Interviewer: How does a small helical binder grip a surface where hydrophobic side chains lie among charged ones? The target is a four-helix bundle copper-binding protein from the Bacteroidota/Chlorobiota group.

Its sequence: MKPLNNEIQQCIDECNACITAARICLDQHMGEPDMKKCHQLCLDCIALCTACVQMLASQSDYVNRVCAICADLCKACAEECSKFDSEVCKQCAEKCKACAESCAKMAA

The 72-residue starting binder: GIEEEYIKEYVRLVVKFATALANGASDEELEKLLEAMQKLKDSIEANVDDVPEPYKSTLKRRASILEEIISQ

Backbone model:
């Protein structure tokens, strides 16, 4: 089995960090009524980044297209999370932004 | 507004498509999702010029992403 190239491995790492940060943000703010959009985007990002990690690891023929989707959605999630003044939302925004940038490179 | 409906449907379809791909969905399931994506892309393109910023730029980018997926 060949080791993955560094760019693929970095994208996997950023996607996993985004999943973790999004889940923490979602769980710590569960039930806050003004955060419905943020929660939905966190859930969508978790699902999408999970699929992206699987496809990056297997080097799927569709990985570039799925990474384009991931980059766009993680950017939207980062923007929404940045509207809230909490440390976990700030971390989620930072991790989703980094994930979006890494996925955009992979989609190029 | 119509922009909110496009955003909701886009997210639903792209998450469903990516998840289906990762789980090894059948060609038939993928083709149905691609058809829904094509319908969404066409509807966005027909209406996006009437949508205000920043939603106009977002929807144009998303229509482009849908085109890339469909044309693979």

Designer: The binder lays helices 1 and 3 against the target's helices. Every structure and binding change here is a computed prediction, unconfirmed by measurement. Each variant is compared with the parent, the best design so far.

Interviewer: The binder's Arg62, in helix 3, packs against the target's Asp72 and forms a salt bridge with it. Does Arg62→Glu leave affinity intact?

Designer: No, predicted affinity drops sharply. No reliable pose emerges, probably because attraction becomes repulsion.

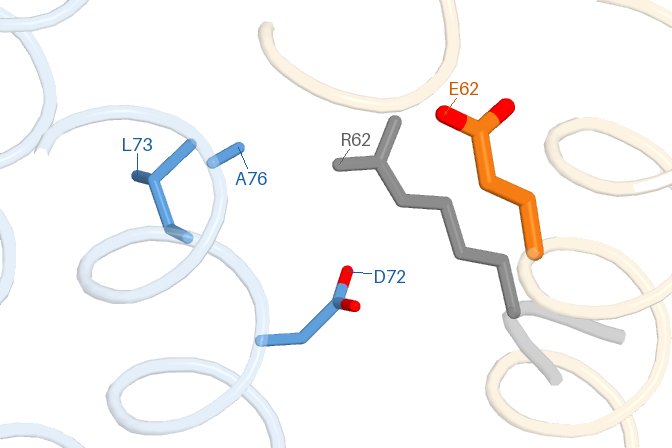
Arg62→Glu beside the target's Asp72, Leu73 and Ala76, with the old side chain gray, the new orange and the target blue. Dashes in these pictures mark polar contacts in a single prediction; the text goes by what most predictions agree on, which may be fewer bonds.

Interviewer: Val11, in helix 1, contacts the target's Asp44 and Leu73; Leu30, in helix 2, has no steady target contact. Does Val11→Thr/Leu30→Ile make a stronger partner?

Designer: Yes, a stronger one in the model, and it becomes the parent. Contacts at both positions are unchanged. A hydroxyl may suit the nearby aspartate, but neither mutation can be credited alone.

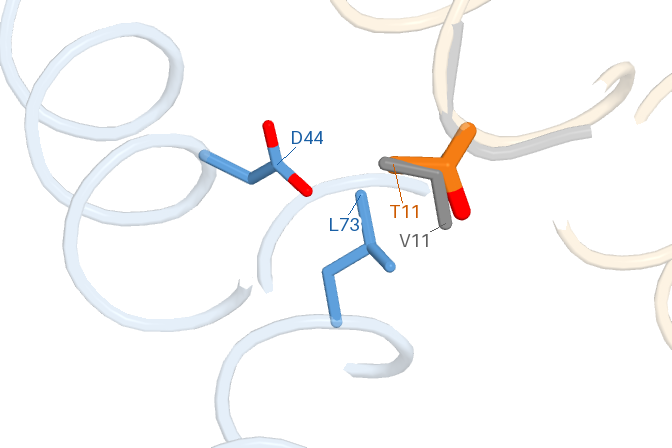
Val11→Thr with the target's Asp44 and Leu73.

Interviewer: Phe17, in helix 1, rests on the target's Tyr62, while the binder's Arg62 holds its salt bridge. Does Phe17→Trp/Arg62→Met impair binding?

Designer: Yes, predicted binding is severely impaired. The complex has no dependable arrangement. The larger ring, the lost charge or both could be responsible.

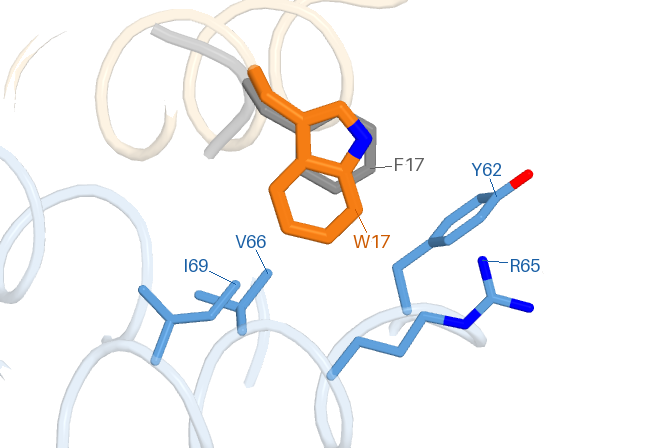
Phe17→Trp with the target's Tyr62, Arg65, Val66 and Ile69.

Interviewer: Val15, in helix 1, lies against the target's Asp44. Does Val15→Ile tighten or loosen the modelled complex?

Designer: It tightens it, and is carried forward. Isoleucine meets the same aspartate, and its extra carbon may fill the space better.

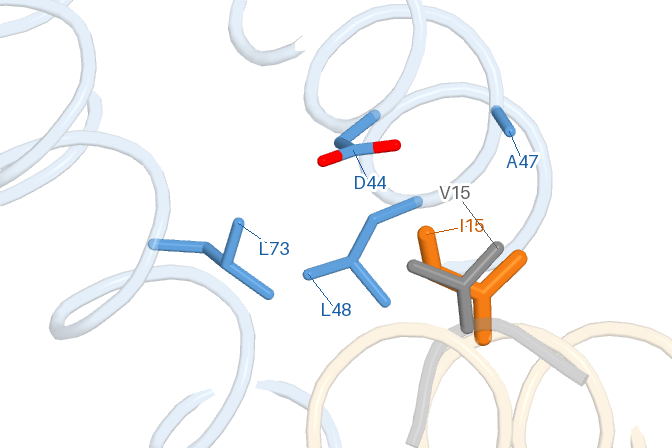
Val15→Ile with the target's Asp44, Ala47, Leu48 and Leu73.

Interviewer: Leu21, in helix 1, packs against the target's Met55 and Tyr62. What do you expect from Leu21→Phe?

Designer: Binding is likely much weaker, so the parent stays. The ring keeps both contacts and adds the target's Ser60, but may be too bulky to sit comfortably.

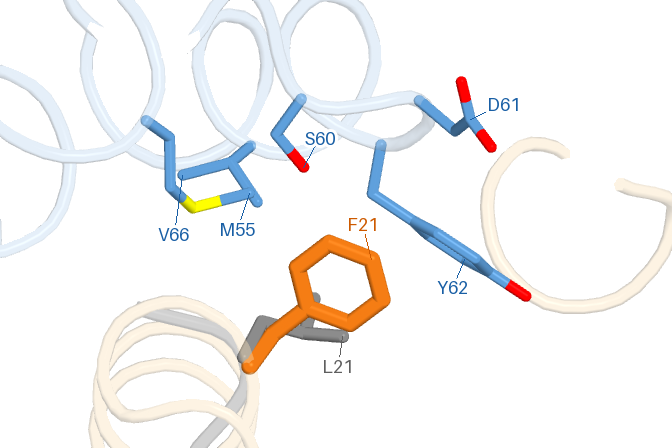
Leu21→Phe with the target's Met55, Ser60, Asp61, Tyr62 and Val66.

Interviewer: At that same contact, does Leu21→Ala preserve affinity?

Designer: Yes, predicted affinity is about the same, and leucine stays. Alanine still touches both residues. The binder's Phe17, Ala22 and Ile30 gain the target's Val66, Met55 and Tyr62, respectively, while its Thr11 loses the target's Leu73. Neighbours seem to compensate for the smaller side chain.

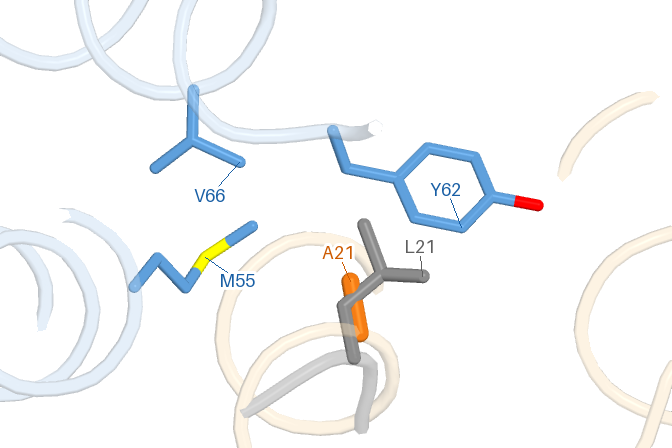
Leu21→Ala with the target's Met55, Tyr62 and Val66.

Interviewer: Arg61, in helix 3, also forms a salt bridge with the target's Asp72. Does Arg61→Ile give the target a stronger partner?

Designer: No, a far weaker one by prediction. Isoleucine makes no lasting target contact, suggesting that arginine's reach and charge matter.

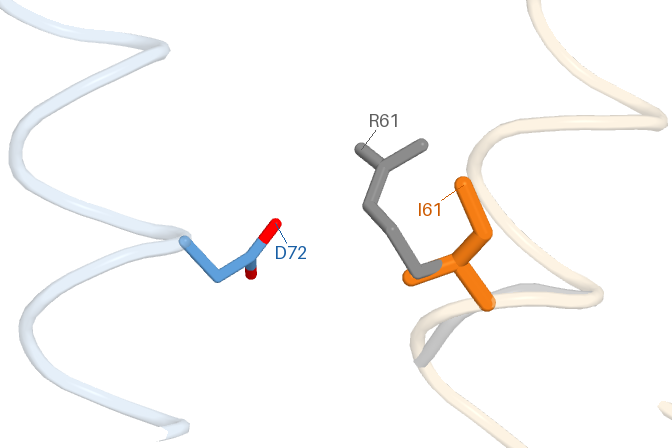
Arg61→Ile with the target's Asp72.

Interviewer: Its neighbour Arg62 offers that aspartate both packing and charge. Does Arg62→Ile harm binding?

Designer: Yes, the predicted loss is large. The binder finds no convincing pose. Apparently one arginine cannot cover for the other, even without any repulsion.

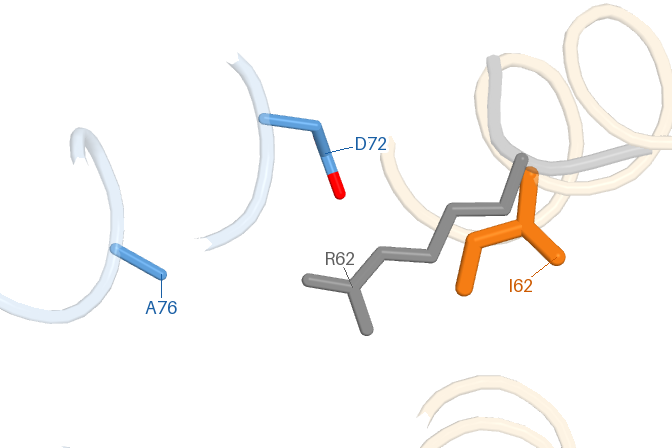
Arg62→Ile laid onto the parent's pose, with the target's Asp72 and Ala76.

Interviewer: Tyr10, in helix 1, grazes the target's Ile69 and Asp72, the partner of the binder's Arg62. Does Tyr10→Arg/Arg62→Glu tighten or loosen the complex?

Designer: It loosens the modelled complex, so neither is kept. Arg10 packs on the target's Ile69, while Glu62 puts negative charge near the target's Asp72. Other contacts shift, with the binder's Leu21 leaving the target's Met55. Arg10 may soften the charge reversal, but it forms no replacement salt bridge.

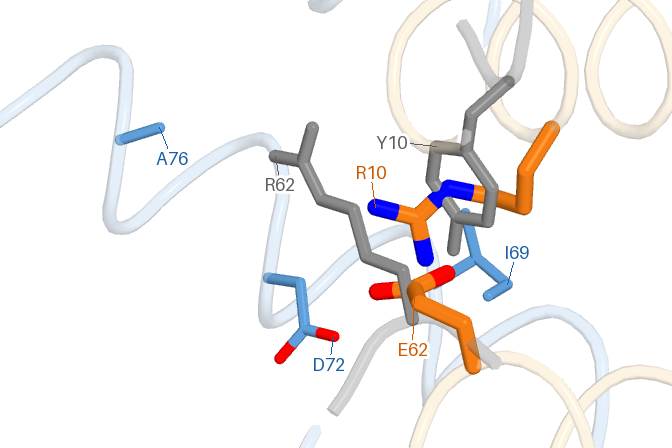
Tyr10→Arg/Arg62→Glu with the target's Ile69, Asp72 and Ala76.

Interviewer: Glu68, in helix 3, makes a backbone hydrogen bond with the target's Arg65. What is the outlook for Glu68→Phe?

Designer: Binding likely improves, making this the parent. Phenylalanine packs against the target's Asn64, Arg65 and Ala68. The binder's Ile69 now makes a backbone hydrogen bond with that arginine, though Thr11 loses the target's Leu73. The ring probably helps by covering more surface.

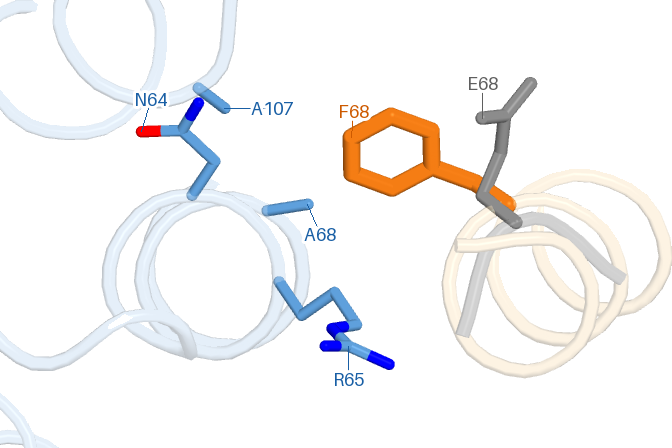
Glu68→Phe with the target's Asn64, Arg65, Ala68 and Ala107.

Interviewer: Ile65, in helix 3, leans on the target's Asp72. Does affinity survive Ile65→Tyr?

Designer: No, computed affinity falls steeply. Tyrosine adds the target's Ala68 and Ile69, but the binder's Ala18, Arg62 and Phe68 lose packing on the target's Val66, Asp72 and Asn64, respectively. Despite gains elsewhere, the ring seems to unsettle the fit.

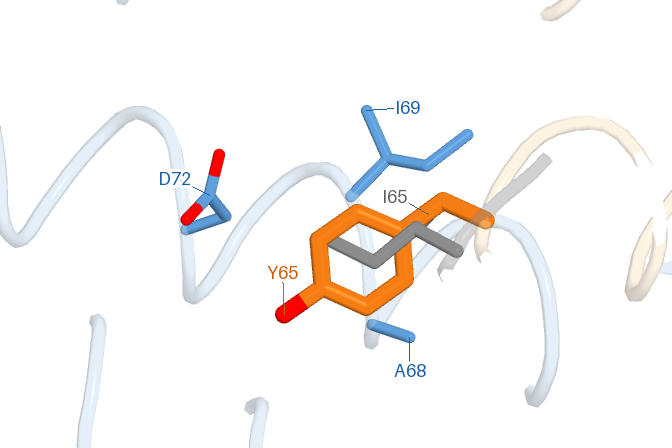
Ile65→Tyr with the target's Ala68, Ile69 and Asp72.

Interviewer: Thr19, in helix 1, just brushes the target's Ala51. Does Thr19→Glu yield a stronger partner?

Designer: No, it is predicted to be weaker. Glutamate only skims the target's Ala47 and Ala51, which offer its charge nothing to pair with, a possible reason for the loss.

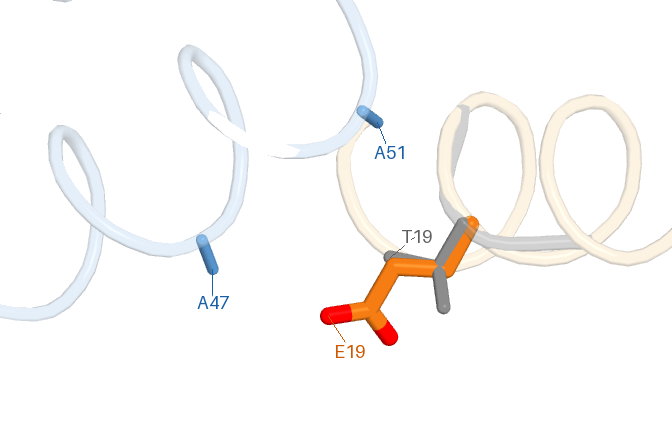
Thr19→Glu with the target's Ala47 and Ala51.

Interviewer: Ala18, in helix 1, sits against the target's Val66. Does Ala18→Asn impair binding?

Designer: Yes, greatly, according to the prediction. No trustworthy pose remains. A larger, polar amide probably fits poorly in this close hydrophobic contact.

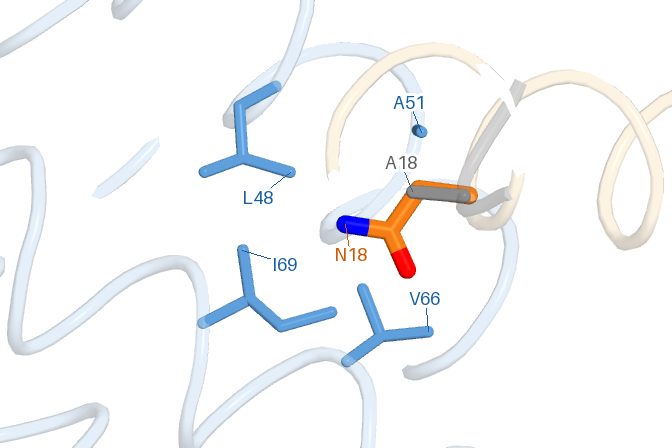
Ala18→Asn laid onto the parent's pose, with the target's Leu48, Ala51, Val66 and Ile69.

Interviewer: The binder's Ile15 and Arg62 meet the target's Asp44 and Asp72, respectively. Is the complex tighter or looser with Ile15→Pro/Arg62→Met?

Designer: Much looser in the model, with no settled pose. Proline can disrupt a helix and methionine cannot form a salt bridge, but their effects are not separable here.

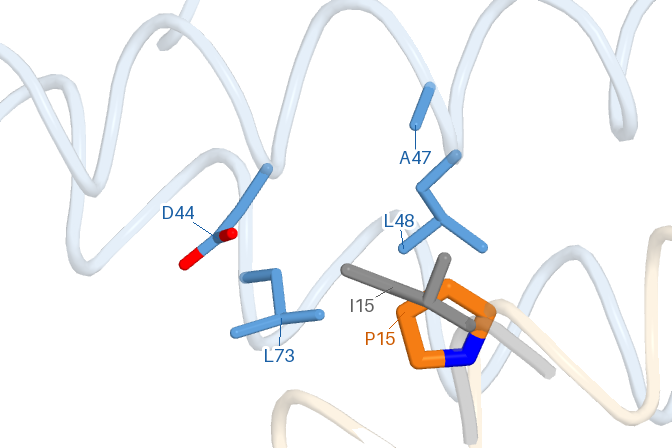
Ile15→Pro laid onto the parent's pose, with the target's Asp44, Ala47, Leu48 and Leu73.

Interviewer: Staying with Ile15 against the target's Asp44, what is expected of Ile15→Ser?

Designer: Binding is likely far weaker. Serine scarcely reaches the target's Asp44, Leu48 and Leu73. The binder's Tyr10 gains a hydrogen bond to the target's Asp72, but Phe17 leaves the target's Tyr62, and Arg61 nears the target's like-charged Lys75. Position 15 appears to need nonpolar bulk.

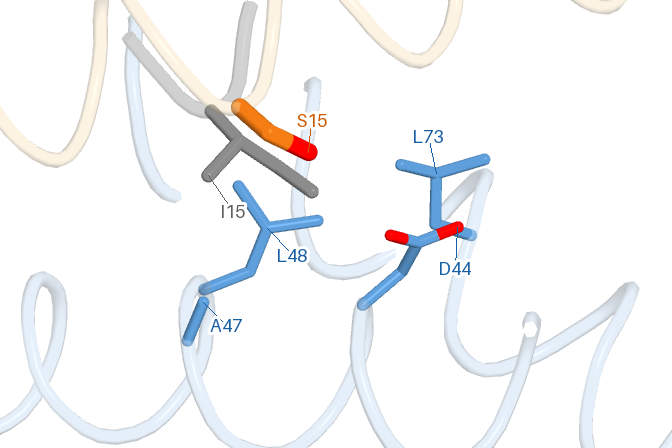
Ile15→Ser with the target's Asp44, Ala47, Leu48 and Leu73.

Interviewer: Ala22, in helix 1, contacts the target's Ala51 and Gln54. Does Ala22→Val leave affinity intact?

Designer: Yes, predicted affinity holds about level, and the parent stays. Valine keeps both contacts. The binder's Ile15 gains the target's Leu48 while Ala18 loses the target's Val66, perhaps an even trade.

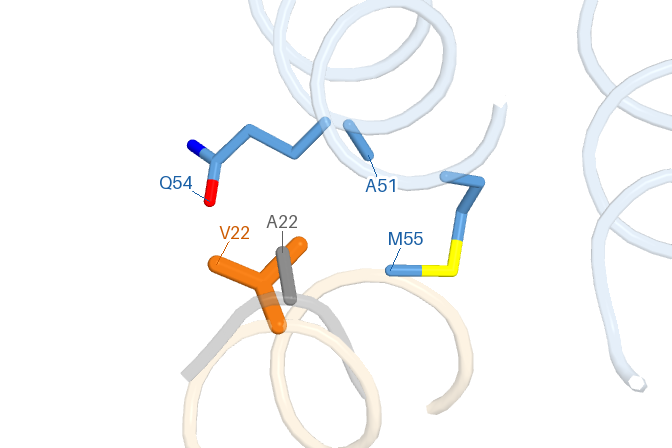
Ala22→Val with the target's Ala51, Gln54 and Met55.

Interviewer: Back at Thr19, lightly touching the target's Ala51, does Thr19→Val make a stronger partner?

Designer: No, a roughly equivalent one in the model, so threonine remains. Valine barely reaches the target's Ala47 and Ala51. This peripheral position seems to accept either uncharged side chain of that size.

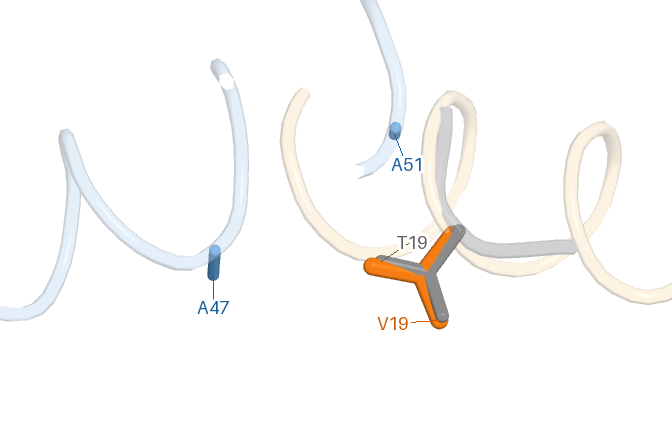
Thr19→Val with the target's Ala47 and Ala51.

Interviewer: Leu21 still rests on the target's Met55 and Tyr62. Does Leu21→Lys weaken binding?

Designer: Yes, the predicted weakening is large. No credible pose is found, probably because burying a charge against this patch is costly.

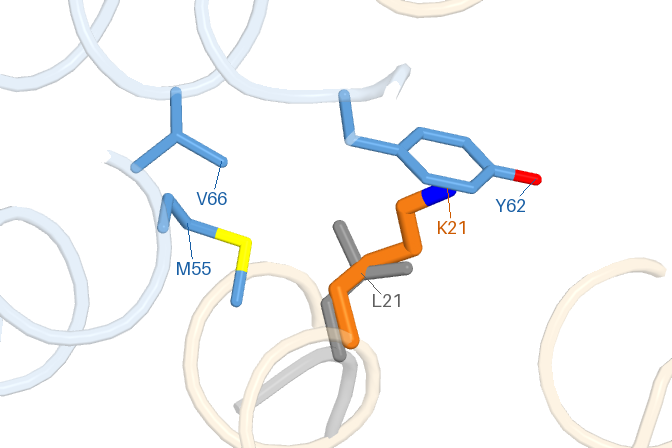
Leu21→Lys laid onto the parent's pose, with the target's Met55, Tyr62 and Val66.

Interviewer: Which design is best overall?

Designer: The one carrying Val11→Thr/Val15→Ile/Leu30→Ile/Glu68→Phe. It is predicted to bind far better than the starting binder, with a confidently modelled interface.

Its sequence: GIEEEYIKEYTRLVIKFATALANGASDEEIEKLLEAMQKLKDSIEANVDDVPEPYKSTLKRRASILEFIISQ

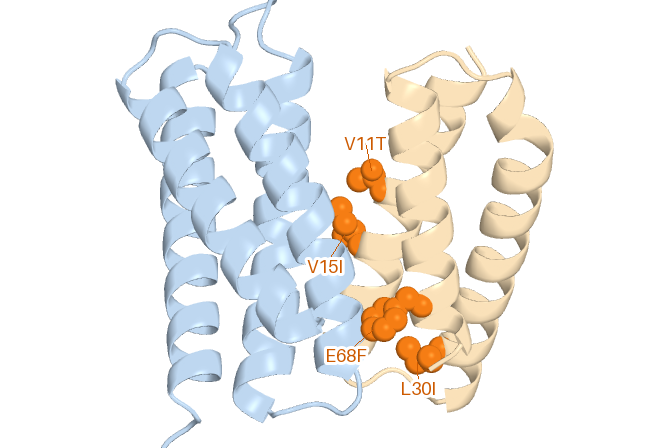
The final complex, with the target pale blue, the binder pale orange and side chains that differ from the start as orange spheres.

Interviewer: What does this target want from a binder?

Designer: On helix 3, the predictions favor arginines at both 61 and 62, paired with the target's Asp72. They prefer isoleucine to tyrosine at 65, and phenylalanine to glutamate at 68, against the target's Asn64, Arg65 and Ala68.

On helix 1, they favor isoleucine at 15 beside the target's Asp44, alanine at 18 against its Val66, and leucine or alanine at 21 against its Met55 and Tyr62. Position 22 accepts alanine or valine, and 19 threonine or valine. Thr11 and Ile30 are supported only as a pair.

They argue against removing either arginine, placing charge at 19 or 21, using small polar residues at 15 or asparagine at 18, and putting aromatic rings at 21 or 65, even when those rings touch more of the target.